# Reshaping a nanobody against a DUF4377 protein

The starting design is a 115-residue nanobody that sits across the strands and neighboring loops of a bacterial DUF4377 domain-containing protein. Every structure and binding outcome here is a prediction, with no experimental measurement behind it.

Target sequence: MLNKDLKNYLIALAIMVGFVSCQEESPTRAIITVTTSNGAPAYDGANSCKVILSQQGQINSAGNESNVYKMDYTSSNGSVEFEFVNEAILNIDVEYTTGNDIYTAESVIKLVREELVRKTVVVN

Starting nanobody: EVQLVESGGGLVQTGDSLRLSCAASGSTFNILLMAWFRQAPGKQRELVARVWLDGDIYYADFAKVRFTISRDTAKQTVYLQMSSLRPEDTAVYYCAVKVRAKDYWGQGTQVTVSS

Numbering runs sequentially along each chain, without an antibody scheme. Residues belong to the nanobody unless marked as the target's.

All three binding loops take part. In CDR1, T28, F29, N30 and L32 lie against target Q56, G57, Q58, E65 and Y69. In CDR2, R50 forms a salt bridge with target E95, D54 and D56 pair with target K50, and W52, L53 and Y58 supply packing. In CDR3, K98 pairs with target E106, while R100 rests on target Q56.

Each round alters the working design, the best one found up to that point.

## Round 1: N30W/L32W/K98R

For N30W/L32W/K98R, the computed result is much weaker binding. Beforehand, N30 hydrogen-bonds to target E65, L32 lies against target Q56 and Y69, and K98 pairs with target E106. The variant cannot be placed reliably. Two tryptophans may overcrowd CDR1, but their effect cannot be separated from that of K98R. The starting design stays.

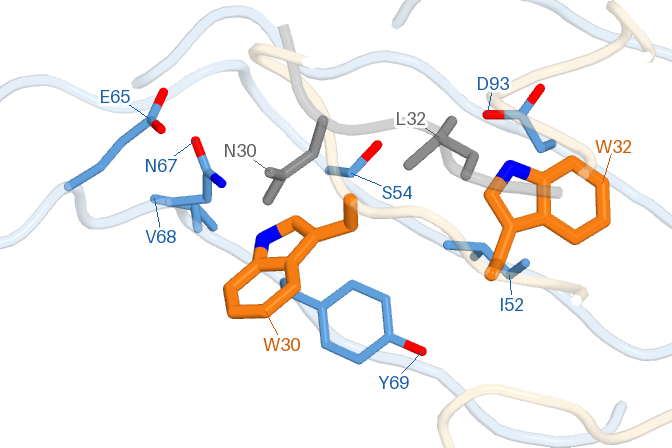
L32W and N30W, with old side chains in gray, new ones in orange, and target residues including E65, N67 and Y69 in blue. Only one of the repeated predictions is pictured each time, with dashes for its possible hydrogen bonds; some don't hold up in repeat predictions, and the text doesn't count them.

## Round 2: L53I

The predicted effect of L53I is strongly detrimental, so leucine stays. L53 in CDR2 rests against target Y69, and with isoleucine no dependable binding arrangement emerges. The two side chains are equal in size, which suggests that shape matters: branching next to the backbone may fit the loop or the tyrosine ring poorly.

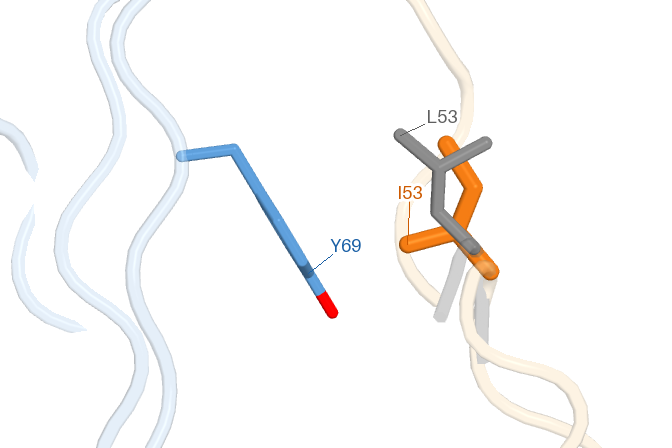
L53I beside target Y69.

## Round 3: N30Y/K98I/V99I

In the N30Y/K98I/V99I variant, modelled recognition is far poorer than in the working design. The substitutions remove the amide that bonds to target E65 and the charge that pairs with target E106, and enlarge V99, which only grazes target Q56. Lost polar contacts are a plausible cause, though there is no trustworthy complex to inspect. None is kept.

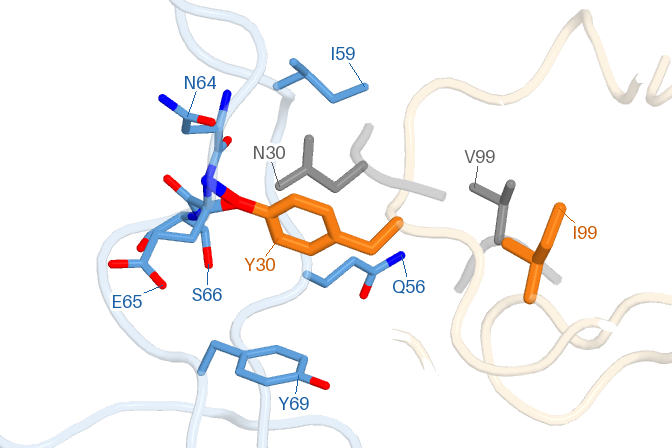
N30Y and V99I, with target residues including Q56, E65 and Y69.

## Round 4: L32I/A101P

Taken as a pair, L32I/A101P is predicted to favor binding strongly and becomes the working design. I32 keeps leucine's contact with target Y69 but leaves target Q56. P101 brushes that glutamine, where alanine had no steady partner.

The larger changes are nearby. R100 gains packing on target N91, a hydrogen bond to the target I92 backbone and a salt bridge with target D93. Meanwhile F29 loses target Q56, and N30 loses its hydrogen bond to target E65. Proline may hold CDR3 in a useful shape, but either substitution could be responsible.

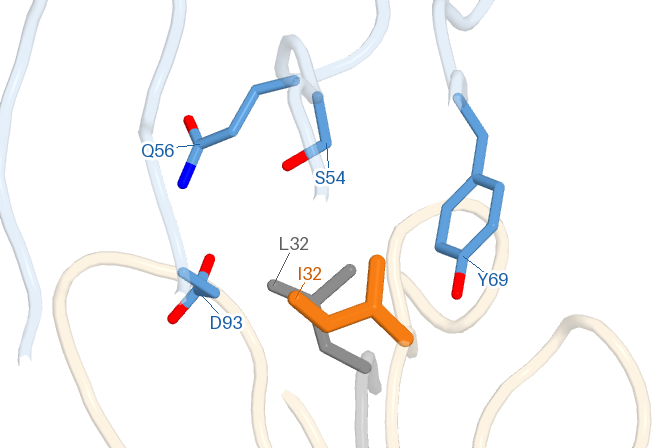
L32I among target S54, Q56, Y69 and D93.

## Round 5: F29V/Y58L/R100S

After F29V/Y58L/R100S, the nanobody is expected to hold the target more tightly, and all three carry forward. F29 lay against target G57 and E65, whereas valine only skims target Q56 and N67. L58 preserves tyrosine's hydrophobic contact with target I102.

Position 100 gives up arginine's wide reach, including salt bridges to target D93 and E106. Serine hydrogen-bonds to target D93 and, through its backbone, to target N91. N30 also settles against target N67 and bonds to the backbone of target Q55 and V68. Smaller side chains may let the loops seat better.

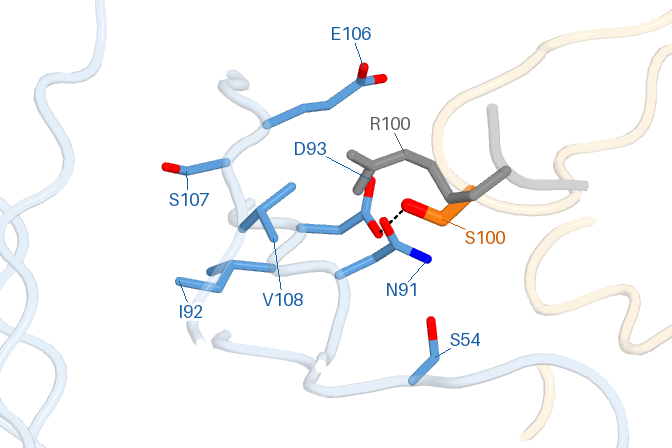
R100S, with target residues including N91, D93 and E106.

## Round 6: T28A/W52L/D54I

Predicted affinity drops steeply with T28A/W52L/D54I, and the set is discarded. In the working design, the T28 backbone bonds to target Q56. W52 covers target K50, I52 and E95 and hydrogen-bonds to that glutamate, while D54 engages target K50 and Y69. The variant has no convincing placement, perhaps because leucine and isoleucine cannot supply those polar contacts.

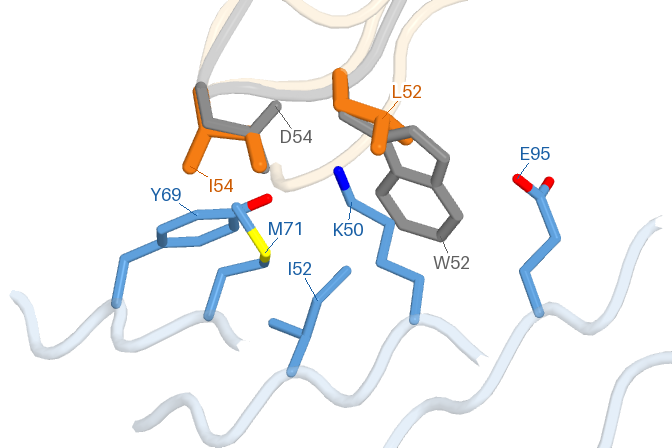
D54I and W52L laid onto the earlier design's pose, near target K50, I52, Y69, M71 and E95.

## Round 7: W52L/P101L

W52L/P101L is computed to bind much more weakly and is set aside. Its position on the target is uncertain. P101 makes only glancing contact with target N91 and E106, so the loss of tryptophan's broad ring and hydrogen bond is the natural suspect. Removing proline could also loosen CDR3.

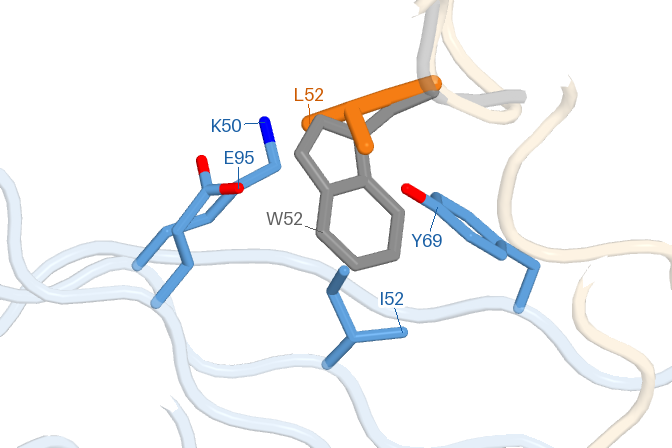
W52L superimposed on the earlier design's pose, with target K50, I52, Y69 and E95.

## Round 8: W52L/V99I/S100D

The modelled effect of W52L/V99I/S100D is severely unfavorable, leaving the working design unchanged. No reliable complex emerges. Besides removing the tryptophan and enlarging the lightly engaged V99, this set puts a negative charge where serine bonds to target D93, which could cause repulsion. W52L has now appeared repeatedly in poor variants, though never alone.

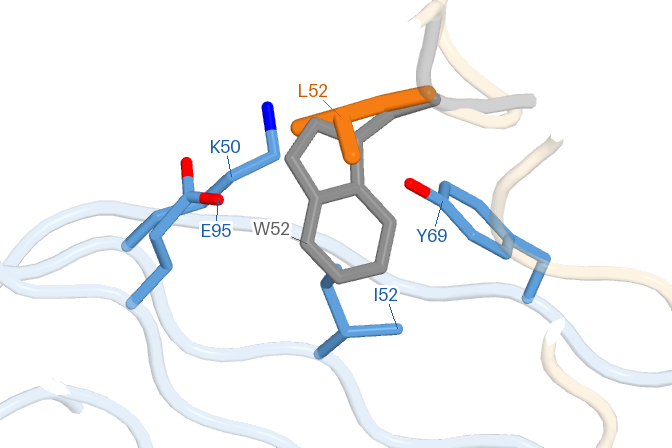
W52L from this variant, overlaid on the earlier pose beside target K50, I52, Y69 and E95.

## Round 9: D54N/S100P

With D54N/S100P, predicted recognition is far poorer, and neither is kept. Asparagine lacks the charge that pairs D54 with target K50. Proline has neither the hydroxyl nor the backbone NH of S100, which bonds to target D93 and N91. Either loss could matter, and the variant's binding geometry is unresolved.

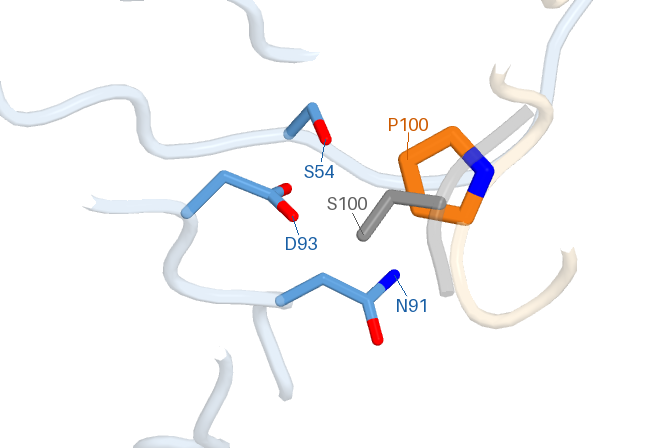
S100P near target S54, N91 and D93.

## Round 10: T28N

On its own, T28N appears to favor binding in the predictions, and it joins the working design. This CDR1 position keeps its backbone hydrogen bond to target Q56 and now also rests against target I59. Asparagine's longer reach probably adds contact without disturbing the loop.

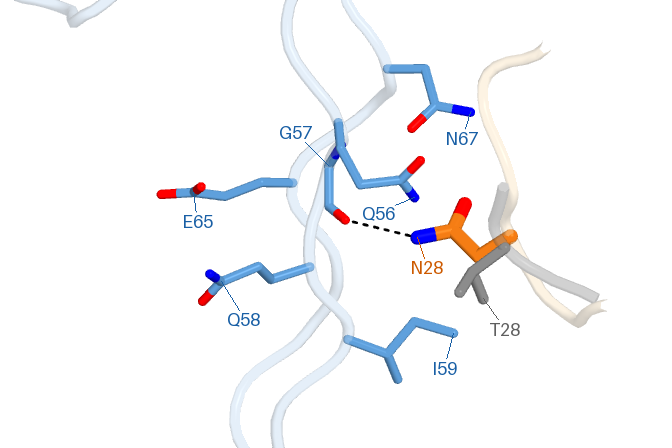
T28N, with target residues including Q56, Q58 and I59.

## Round 11: R50M

After R50M, the expected grip on the target is much looser, so arginine stays. R50 in CDR2 forms a salt bridge with target E95. Methionine is long and flexible but uncharged, and the variant finds no well-defined seat. The charge pair is probably important.

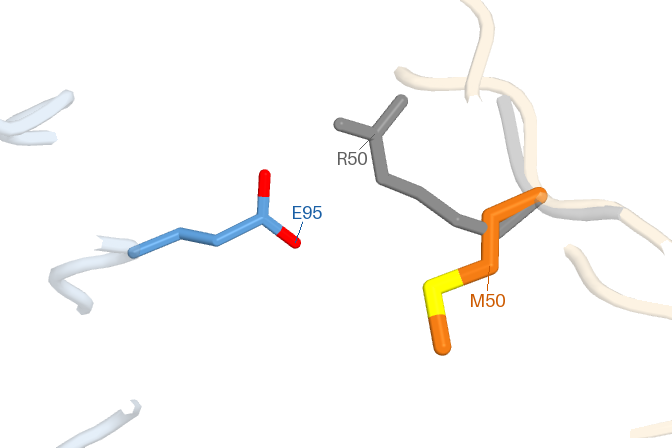
R50M laid onto the earlier design's pose, beside target E95.

## Round 12: D54S

D54S sends computed affinity sharply down and is dropped. Serine still touches and hydrogen-bonds to target Y69, even adding a bond from its backbone, but the salt bridge with target K50 is gone. That lysine now lies close to the nanobody's positive R50, and I32 shifts from target D93 to target S54. Hydrogen bonding apparently cannot replace the negative charge.

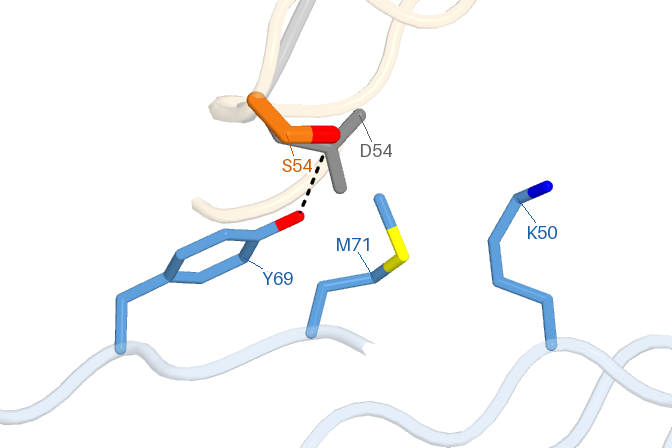
D54S with target K50, Y69 and M71.

## Round 13: R50I

The calculation for R50I gives much weaker binding, and arginine again stays. Isoleucine cannot form the salt bridge with target E95, and no credible arrangement is found. Two differently shaped hydrophobic residues have now fared poorly here, strengthening the case for a positive charge.

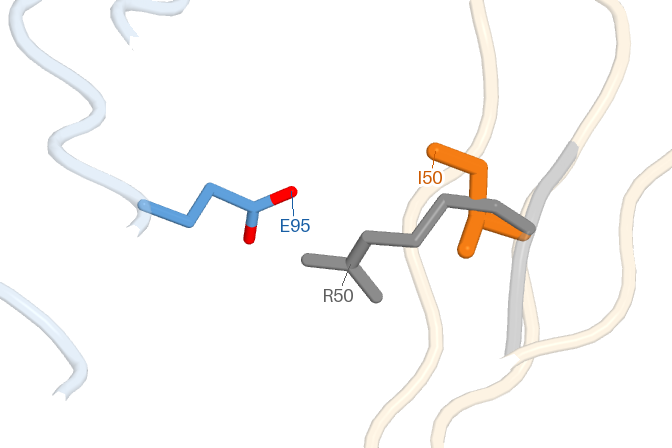
R50I superimposed on the earlier design's pose, next to target E95.

## Round 14: N30G/I32V

The predicted effect of N30G/I32V is detrimental, and the pair is not adopted. N30 bonds to the backbone of target Q55 and V68, whereas glycine merely grazes target Q56. V32 retains target Y69 but no longer reaches target D93, and N28 loses its bond to target Q56. Trimming these side chains seems to leave CDR1 less firmly anchored.

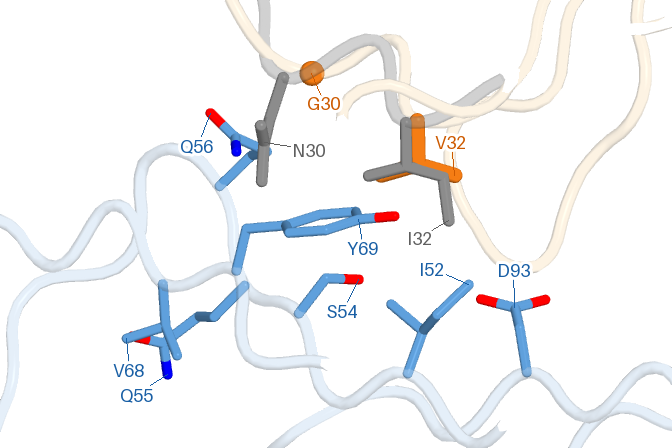
N30G and I32V, with target residues including Q55, Q56, V68, Y69 and D93.

## Round 15: D54Q/L58A

In the D54Q/L58A variant, modelled recognition is far poorer, so the working design stands. Glutamine lies against target Y69 and M71 but loses aspartate's salt bridge and hydrogen bond. As with D54S, target K50 ends up near R50. Alanine also gives up leucine's contact with target I102, so both charge and packing may contribute.

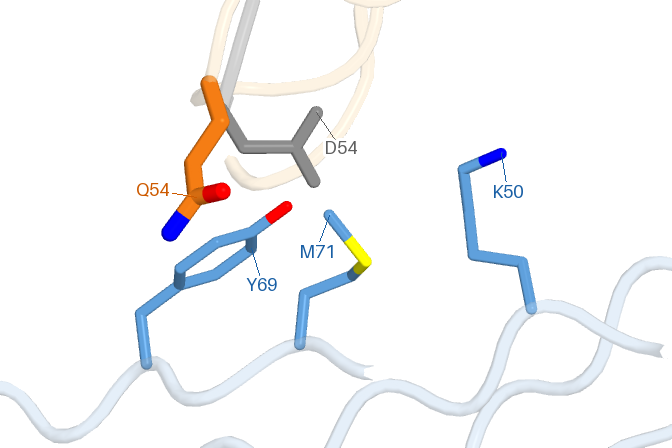
D54Q beside target K50, Y69 and M71.

## Round 16: N28D/L53W/P101H

Taken together, N28D/L53W/P101H is predicted to disfavor binding heavily and is rejected. W53 extends beyond target Y69 to target I52 and M71. H101 turns proline's light touch into packing, with hydrogen bonds to target D93 and the target I92 backbone. However, D28 loses steady contact, and N30 lets go of target Q55 and Q56. The new contacts may come at the expense of CDR1's fit.

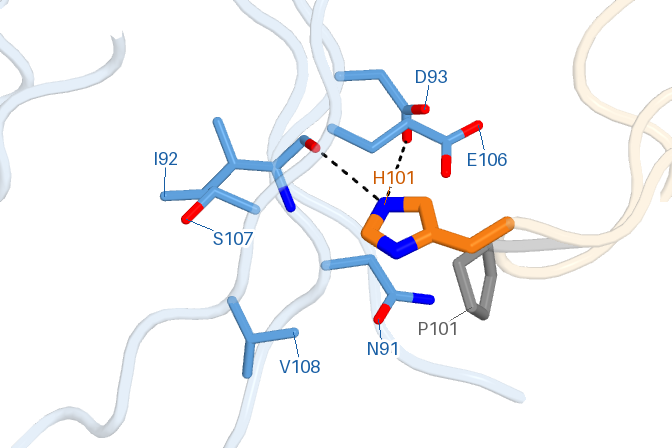
P101H, with target residues including N91, I92, D93 and E106.

## Round 17: N28R/N30E

After N28R/N30E, the nanobody is expected to hold on more loosely, so both asparagines stay. R28 only brushes target I59 and E65, and E30 has no stable partner. The hydrogen bonds to target Q55, Q56 and V68 disappear, suggesting that compact, neutral amides suit this patch better than longer, charged side chains.

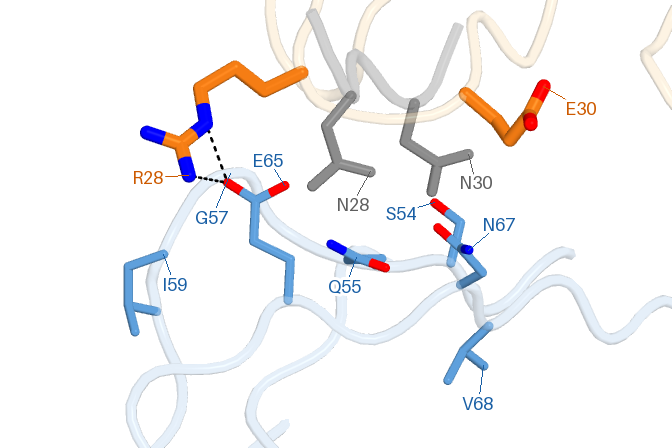
N30E and N28R, with target residues including Q55, I59, E65 and V68.

## Round 18: L53Y/D54E/S100N

Predicted affinity is far lower for L53Y/D54E/S100N, and none carries forward. Y53 still meets target Y69, and E54 keeps aspartate's contacts while adding target M71. N100 bonds to target S54 and D93 but lacks serine's backbone bond to target N91. In CDR1, hydrogen bonds to target Q55 and Q56 are lost, so the larger residues may nudge the nanobody out of register.

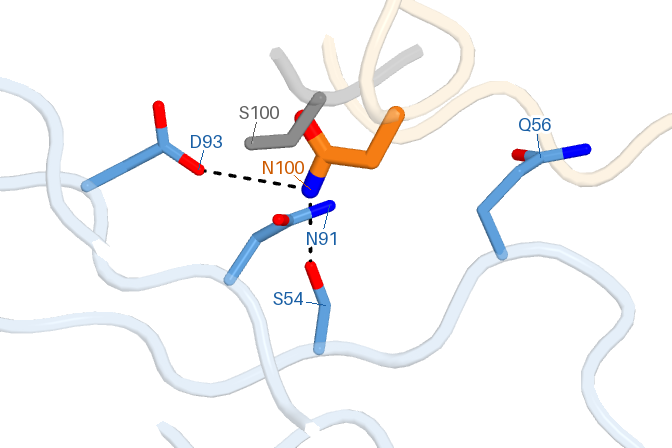
S100N among target S54, Q56, N91 and D93.

## Round 19: S100N

S100N alone is computed to bind much more weakly, so serine stays. Asparagine again gains a hydrogen bond to target S54 and loses the backbone bond to target N91, while I32 parts from target D93. These modest changes do not fully explain so large a drop. S100N could account for the previous round's result, leaving the individual effects of L53Y and D54E unknown.

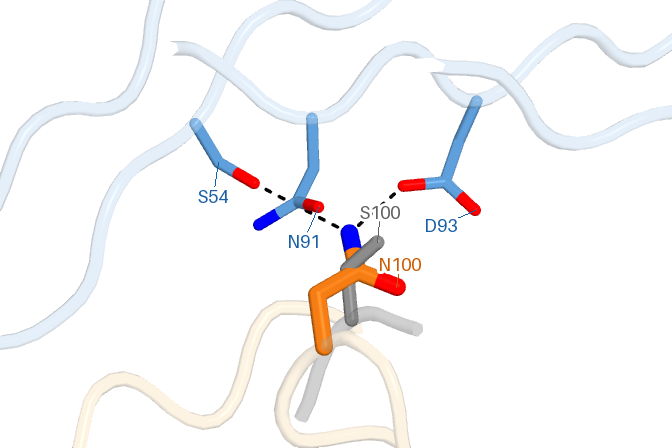
S100N with target S54, N91 and D93.

## What this target wants from a binder

The best design overall comes from round 10 and carries T28N/F29V/L32I/Y58L/R100S/A101P. Its interface is modelled with confidence, and it is predicted to bind far better than the start.

Final nanobody: EVQLVESGGGLVQTGDSLRLSCAASGSNVNIILMAWFRQAPGKQRELVARVWLDGDILYADFAKVRFTISRDTAKQTVYLQMSSLRPEDTAVYYCAVKVSPKDYWGQGTQVTVSS

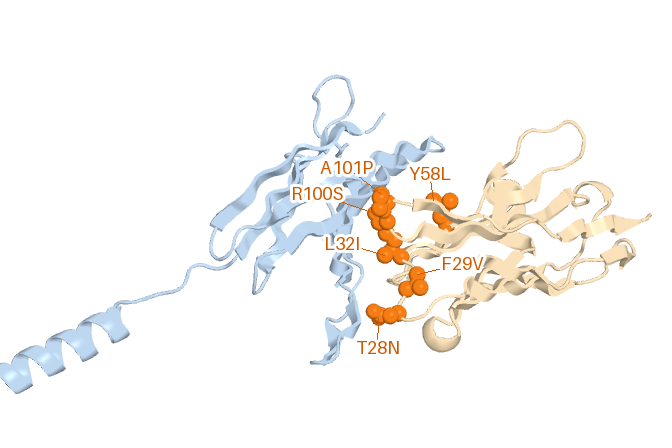
The final complex, with the target in pale blue, the nanobody in pale orange and side chains that differ from the start as orange spheres.

In CDR2, the predictions favor complementary charges: arginine at 50 for target E95 and aspartate at 54 for target K50. They also prefer leucine to isoleucine at 53, against target Y69. Single substitutions support each of these choices. Tryptophan at 52 looks important too, and leucine at 58 is enough to reach target I102, though that evidence comes from combined changes.

In CDR1, the favored residues are asparagines at 28 and 30, bonding along target Q55, Q56 and V68, with isoleucine at 32 against target Y69. In CDR3, a small serine at 100 suits target N91 and D93. The best design also has K98 paired with target D93 and E106, and proline at 101, although neither is tested alone.

The predictions argue against neutralizing positions 50 or 54, shrinking W52, putting bulky or charged residues at 30, and replacing S100 with asparagine. They favor keeping the CDR2 charge pairs and CDR1 hydrogen bonds intact over gaining extra contacts from larger side chains.